# Nanobody contacts on a Bacteroides fragilis RNA polymerase alpha C-terminal domain protein

The target is a Bacteroides fragilis protein containing a DNA-directed RNA polymerase subunit alpha C-terminal domain, and the sequence used may be just one domain of it. The site is largely helical, joining residues near the start of the chain to a stretch near its end. The binder is a nanobody (VHH), numbered sequentially along its chain rather than by an antibody convention.

Target sequence: MTLEQADEDIPWLTVKLLSLNLLTELNLETRIKNCLRTLGIITVEDLLRYIKRGGGMRCLSGSRNFGAKSCKTLILELEKIGVMDSDGDSQLFKYIE

Starting nanobody: QVQLVESGGGLVQAGGSLRLSCTASGYGFQIMSMAWYRQAPGKERELVAAILVGDIKEYADSVKGRFTISRDNTKNTVSLQMDSLKPEDTAVYYCNAIVLPKRIREFESFWGQGTQVTVSS

Predicted complex (target, then binder):
């Protein structure tokens, strides 16, 4: 269905951003991609859900081969596309259960 | 706070081409998407093409292969190259931008005034 009203643009964007594939859309090292894949994290939504359930971005650094440098890199790439700020917070968290 | 200025509409014969341009003025925000919508008389406004963060592009099925969206991030300008135009493409075309202000973490949406595109047989 086509968009019927101008006010549907923000919901449309929100769905598109949550659906972004981290493994193809971000400039990440293969090592980081493999770690995300092992954790079952493919999309922005997967990442935000993992962070929310784990009590913050810090939960990723407990994973084998995913330390503080990898977290910083991930945050920087997400910040470049506007889905996360430098503190690891996101406008999109309100849409995550 | 954000103003969108569209240009490039007009009258063209079927099979012809037009290039629409839209520039977002202002600062203190990150552009999350820029898009072109169109509305023909008696119809609902519909998405034509969008470019999101990361240069991710979306097109309506009816324009794929004929229209190309592009963005100049240094000027906050989006363009829509419209080739192989058909009478069915006749509409008012609106530029849309969704932004994330640096001081407020809420999406805001802005629209241009619209530019008429008329494709004659």
């Amino acid at each position: 269905m086509t968009l019927e009203q101008a006010d549907e643009d923000i919901p449309w964007l929100t769905v598109k951003l949550l659906s972004l594939n981290l493994l193809t859309e971000l400039n990440l090292e293969t090592r980081i991609k493999n770690c995300l894949r092992t954790l079952g994290i493919i999309t922005v939504e997967d990442l935000l859900r993992y962070i929310k359930r784990g009590g913050g971005m810090r939960c990723l650094s407990g994973s084998r081969n995913f330390g503080a440098k990898s977290c910083k890199t991930l945050i920087l790439e997400l910040e470049k596309i506007g889905v996360m700020d430098s503190d690891g917070d996101s406008q999109l968290f309100k849409y995550i259960e | 706070q954000v103003q969108l200025v569209e240009s490039g509409g007009g009258l063209v014969q079927a099979g012809g081409s037009l290039r629409l341009s839209c520039t977002a003025s202002g600062y203190g925000f990150q552009i999350m998407s820029m898009a072109w919508y169109r509305q023909a008389p008696g119809k609902e406004r519909e998405l034509v093409a969008a470019i999101l963060v990361g240069d991710i592009k979306e097109y309506a099925d009816s324009v794929k292969g004929r229209f190309t969206i592009s963005r100049d991030n240094t000027k906050n300008t989006v363009s829509l190259q419209m080739d192989s135009l058909k009478p069915e493409d006749t509409a008012v075309y609106y530029c849309n931008a969704i932004v994330l202000p640096k001081r407020i973490r809420e999406f805001e949406s802005f629209w241009g005034q619209g530019t008429q595109v008329t494709v004659s047989s």

Every structure and outcome here is computed, with nothing measured in an assay. Each variant is made from, and compared with, the best design so far, called the template.

## Across the CDR loops

The first variant is S33T/I98T/R105I. In the starting binder, Ser33 of CDR1 grazes the target's Leu13. In CDR3, Ile98 rests against target Asp9, Ile10 and Leu13, while Arg105 brushes Asp85, Asp89, Ser90 and Gln91. If these mutations are introduced, the predicted verdict is a large impairment, and the template stays. The variant has no reliable placement on the target. A smaller, more polar residue at position 98 may undermine nonpolar packing, but the three effects cannot be separated.

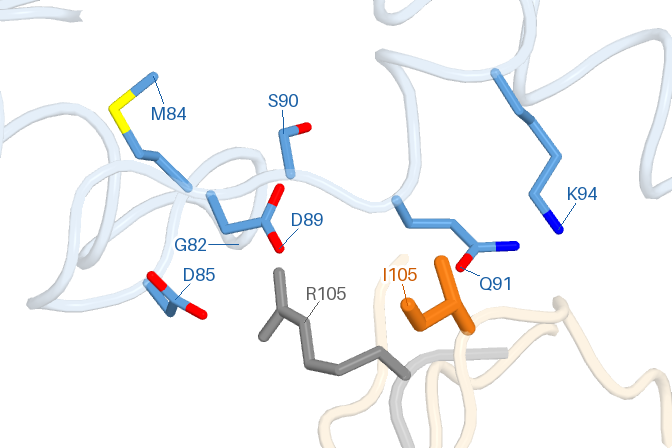
R105I, with the variant laid onto the earlier design's pose near target Asp85, Asp89, Ser90 and Gln91; in close-ups the old side chain is gray, the new one orange and target residues blue. In every panel, a dashed line is a polar contact in that particular model; a bond that most other predictions lack is treated as absent in the text.

In M32L/I56L/E106L, the binder's Met32 (CDR1) starts out against target Gly82, and its Ile56 (CDR2) against Leu20 and Glu25. Glu106 (CDR3) has no lasting contact. Applied to this binder, the set is predicted to be highly detrimental and is not kept. Again the complex has no dependable pose, so contacts cannot show which mutation is responsible.

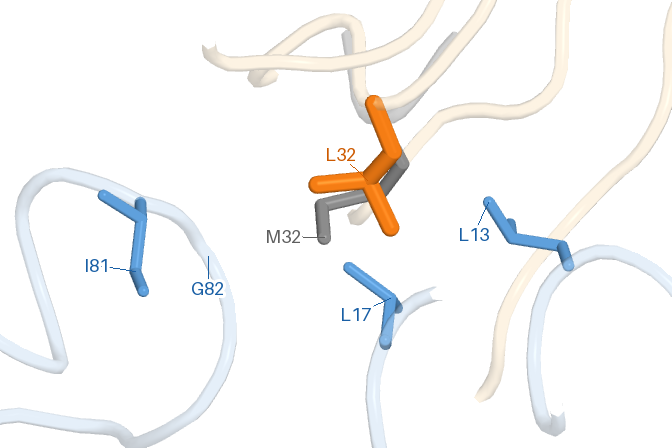
M32L with target Leu13, Leu17, Ile81 and Gly82.

## CDR3 near the target's aspartates

S109G removes a CDR3 hydroxyl that hydrogen-bonds to target Asp9, from a serine that also lies against Ile10. The binder carrying it falls far short of the template in predicted binding and is set aside. Gly109 only skims target Asp7 and Ile10. Elsewhere, binder Tyr37 gains a hydrogen bond to Asp9 and Met32 reaches target Leu13, but these apparently cannot replace the serine's contribution.

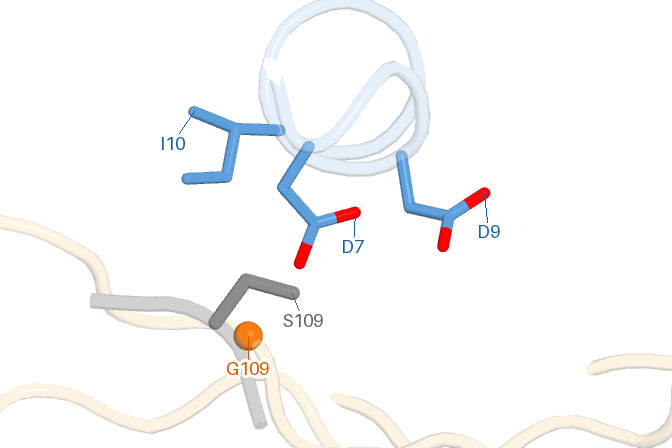
S109G with target Asp7, Asp9 and Ile10.

M32L/R105F/S109R changes three binder residues already met: Met32 on target Gly82, Arg105 loosely beside Asp85 and Gln91, and Ser109 bonded to Asp9. The resulting complex is predicted to bind far less tightly, so the template stands. Leu32 now meets target Leu13, Phe105 lies on Asp85, Ser90 and Gln91, and Arg109 forms a salt bridge with Asp9 while touching Ile10. Binder Leu47 also leaves target Trp12 for Leu3, among other shifts. The nanobody may be seated less favorably, though no single mutation can be blamed.

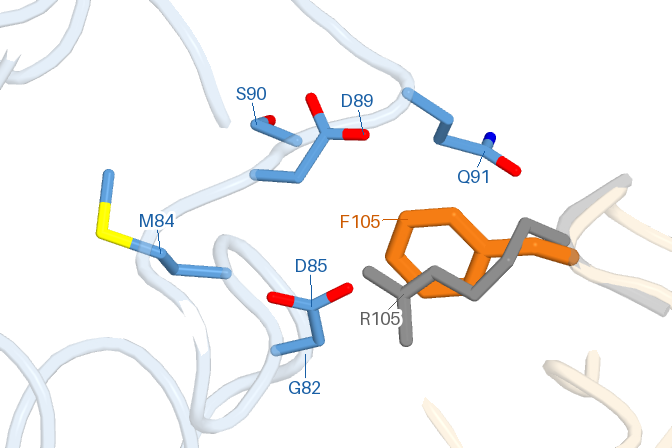
R105F with target Asp85, Asp89, Ser90 and Gln91.

L100K puts a positive charge in CDR3, where the leucine makes only glancing contact with target Gly82. With it, the binder is expected to grip about the same, and Leu100 stays. Lys100 lies against target Gly82 and Gln91 and pairs with Asp85. Binder Arg105 gains a salt bridge to target Asp87 and Met32 reaches Leu17, while Ile56 loses Leu20. Exposed salt bridges often barely repay the cost of displacing water, which may be the case here.

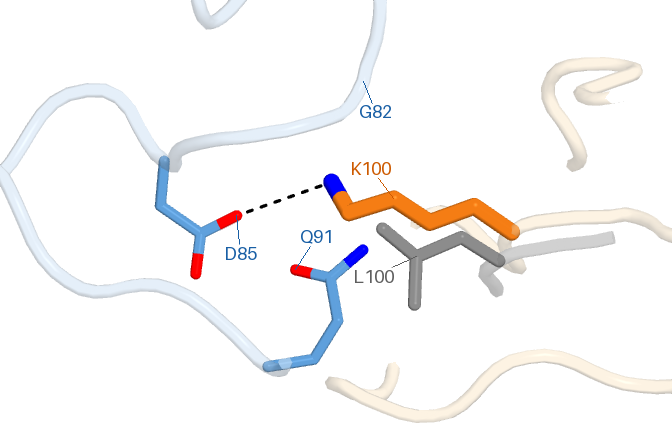
L100K with target Gly82, Asp85 and Gln91.

## The nonpolar face

L52Q changes a CDR2 leucine that sits against the target's helical residues Trp12, Leu13 and Lys16. The variant is a drop, with far weaker predicted binding. No convincing pose emerges. An indole ring, a leucine and the hydrocarbon stem of a lysine probably offer a polar amide too little in exchange for the water it gives up.

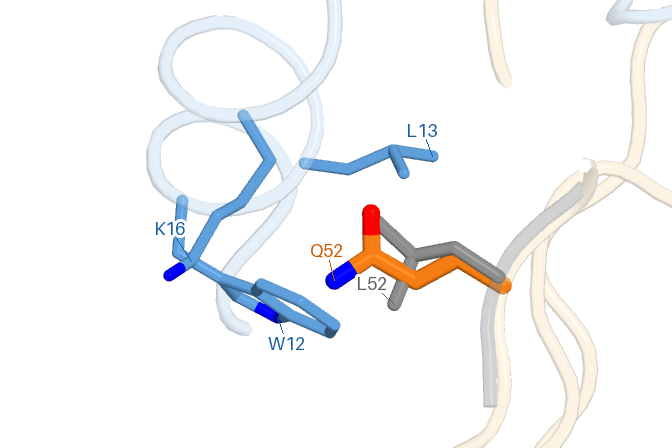
L52Q with target Trp12, Leu13 and Lys16.

Q30M replaces a CDR1 glutamine that hydrogen-bonds to the backbone of target Lys80. If it is introduced, the computed verdict is an improvement, and this variant becomes the template. Met30 settles against target Ile81 and Gly82, and binder Met32 gains contact with Leu17. A flexible nonpolar side chain seems worth more at this helix end than the hydrogen bond it replaces.

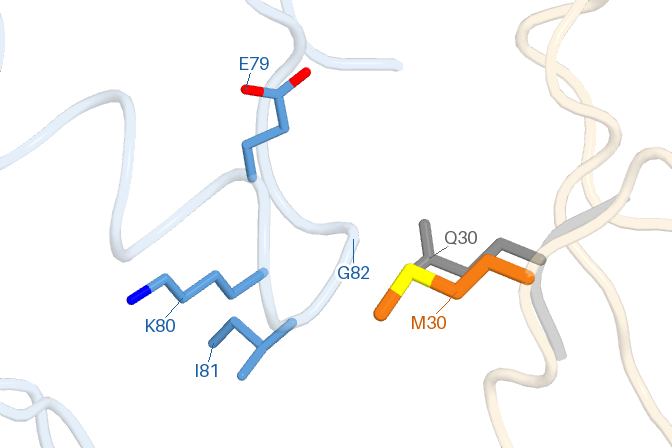
Q30M with target Glu79, Lys80, Ile81 and Gly82.

F107S removes a CDR3 ring that spans target Ile10, Leu17, Gln91 and Leu92. On the Q30M template, it is predicted to be severely detrimental and is discarded. The binder's position on the target becomes uncertain. The ring bridges two stretches of the target chain, and serine is probably too small and polar to cover that mostly hydrophobic surface.

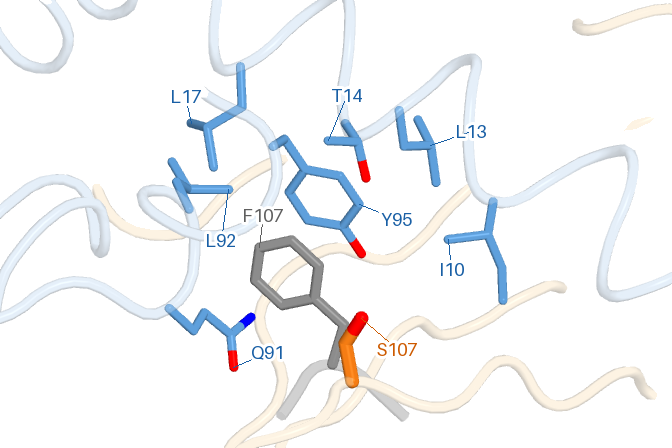
F107S with target Ile10, Leu13, Leu17, Gln91 and Leu92.

## Around target Asp9

S109R, now alone, replaces the binder serine that bonds to target Asp9 and touches Ile10. This variant underperforms the template in predicted binding, so serine stays. Arg109 makes a salt bridge with Asp9 but lacks the Ile10 contact. Binder Leu47 again trades target Trp12 for Leu3, and Ile56 loses Glu25. Because the Leu47 shift accompanies both Arg109 variants, the long side chain may be displacing the framework. Taken with the glycine result, this suggests that the position needs a compact hydrogen-bond donor.

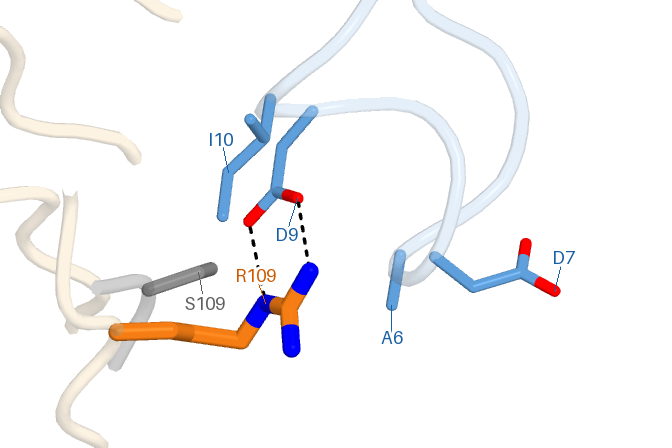
S109R with target Ala6, Asp7, Asp9 and Ile10.

N96G removes the binder's other hydrogen bond to target Asp9, made from the base of CDR3. The complex is predicted to bind much less tightly, and the mutation is not retained. Gly96 makes no consistent contact, and binder Ser109 loses its own bond to Asp9. The two donors appear to work together, although glycine may also loosen the loop.

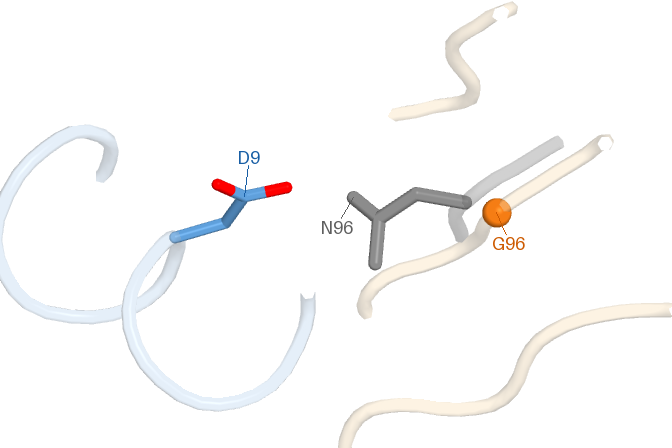
N96G with target Asp9.

## CDR2 and CDR3, from target Ile81 to Gln91

G54L adds a side chain in CDR2, where the glycine only just reaches target Glu25. With it, the binder is predicted to grip better, and the template becomes Q30M/G54L. Leu54 lies against target Ile81, even as binder Ile56 loses Leu20 and Glu25 and Trp111 loses Ala6. Covering more of Ile81 plausibly outweighs those losses.

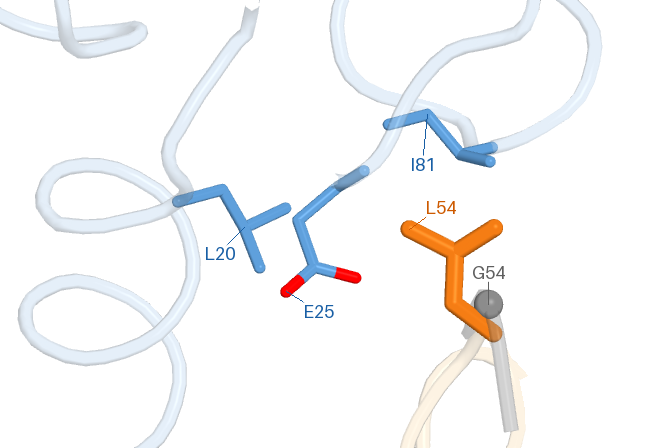
G54L with target Leu20, Glu25 and Ile81.

Next comes L52I/I104G/F107Y. In the template, Leu52 touches target Trp12, Leu13 and Lys16, Ile104 has no stable contact, and Phe107 covers Ile10, Leu13, Leu17, Gln91 and Leu92. The variant is a keeper, predicted to bind better, and all three mutations join the template.

Ile52 retains target Trp12 and Leu13, and Gly104 remains out of contact. Tyr107 rests on target Leu17 and Gln91, hydrogen-bonds to the backbone of Gly82, and bonds through its own backbone to Gln91. Binder Met32 gains target Ile81, while Arg105 loses a salt bridge it had formed with Asp85. Adding a hydroxyl while keeping the ring is an appealing explanation, but no variant isolates it from the other two mutations.

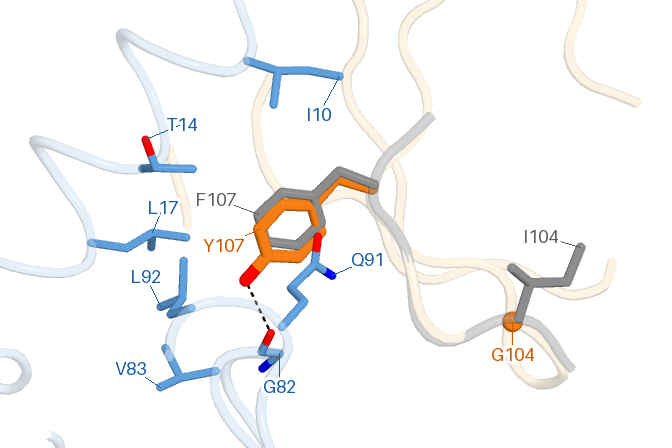
F107Y and I104G with target Ile10, Leu17, Gly82, Gln91 and Leu92.

R105S shortens a CDR3 residue that now hydrogen-bonds to target Gln91 through its backbone. If it is introduced, the predicted verdict is essentially no change, and arginine stays. Ser105 keeps the same bond, which suggests that the arginine side chain contributes little.

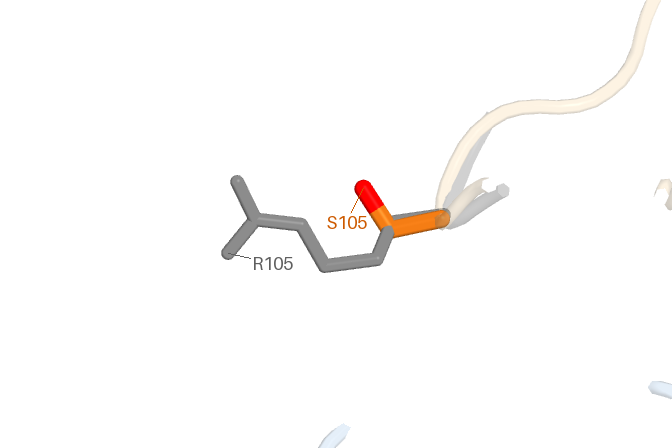
R105S, with no target residue close enough to be drawn.

S109G is tried on this template too, where the serine still bonds to target Asp9 and touches Ile10. It is predicted to be detrimental, though less severely than in the starting binder, and is left out. Gly109 has no persistent contact, and binder Asn96 loses both its bond and its packing with Asp9. This mirrors N96G and supports the idea that each donor steadies the other.

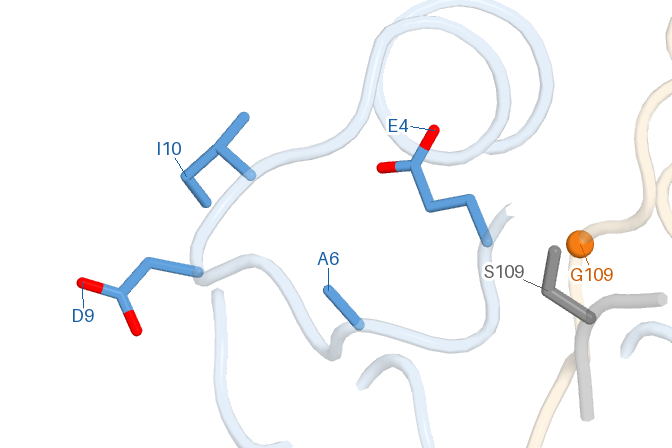
S109G with target Glu4, Ala6, Asp9 and Ile10.

R105K keeps the positive charge on the binder residue whose backbone bonds to target Gln91. This variant roughly matches the template in predicted binding and is not carried forward. Lys105 preserves the backbone bond and adds a salt bridge to target Asp85. As with L100K, pairing with that aspartate appears to add little.

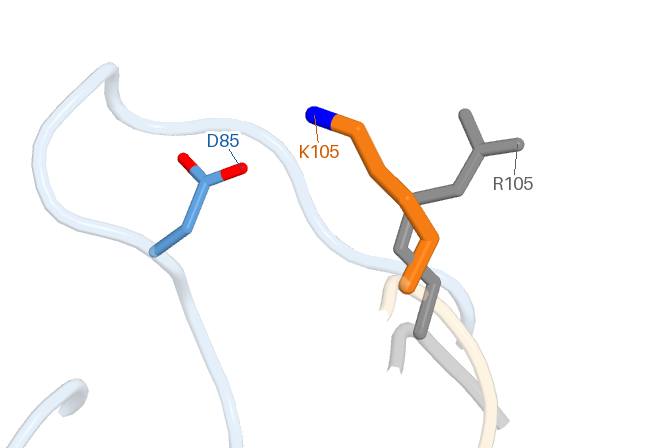
R105K with target Asp85.

Y107H changes the binder ring that lies on target Leu17 and Gln91 and bonds to Gly82 and Gln91. The complex is predicted to bind far less tightly, so tyrosine stays. His107 touches and hydrogen-bonds to Gln91 but loses Leu17 and Gly82, and binder Met32 loses target Ile81. Histidine is smaller and more polar than phenylalanine or tyrosine and, like serine, probably fills this space poorly.

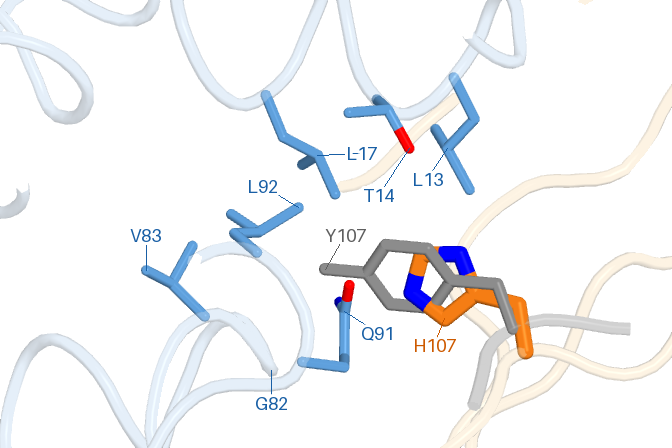
Y107H with target Leu17, Gly82, Val83, Gln91 and Leu92.

## The assembled interface

The best design overall is Q30M/L52I/G54L/I104G/F107Y. It is predicted to bind far better than the starting nanobody, and its interface is modelled with confidence.

Final nanobody: QVQLVESGGGLVQAGGSLRLSCTASGYGFMIMSMAWYRQAPGKERELVAAIIVLDIKEYADSVKGRFTISRDNTKNTVSLQMDSLKPEDTAVYYCNAIVLPKRGREYESFWGQGTQVTVSS

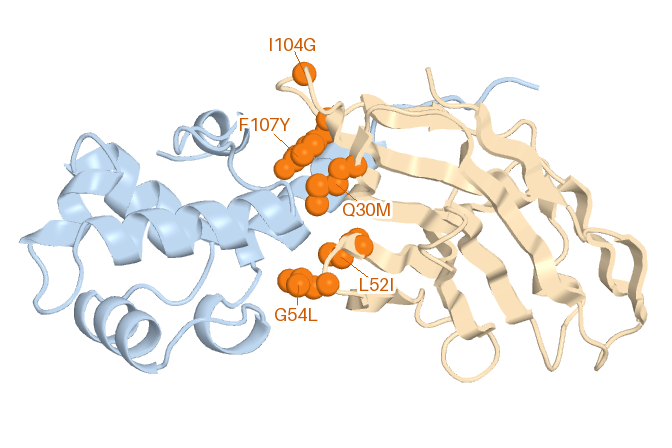
The whole final complex, with the target pale blue, the binder pale orange and the side chains that differ from the start as orange spheres.

## What the target wants

The predictions favor broad nonpolar coverage. Binder Met30, Met32, Val53 and Leu54 surround target Ile81, with Leu54 also reaching Leu20 and Glu25 in the final model. Binder Ile52 covers target Trp12 and Leu13, and should stay aliphatic. Binder Leu47, Ala50 and Glu58 also meet Trp12, with Glu58 pairing with Lys16, while Ile98 covers Asp9, Ile10 and Leu13. These last four were never varied alone, so their importance is less certain.

Binder position 107 is best served by a large aromatic ring over target Leu17 and Gln91, either phenylalanine or the tyrosine of the final design. At target Asp9, the predictions favor keeping both compact donors, binder Asn96 and Ser109. Position 105 tolerates arginine, lysine or serine, and new salt bridges to target Asp85 bring no predicted gain.

The changes to avoid are glutamine at binder position 52, serine or histidine at 107, glycine at 96 or 109, and arginine at 109.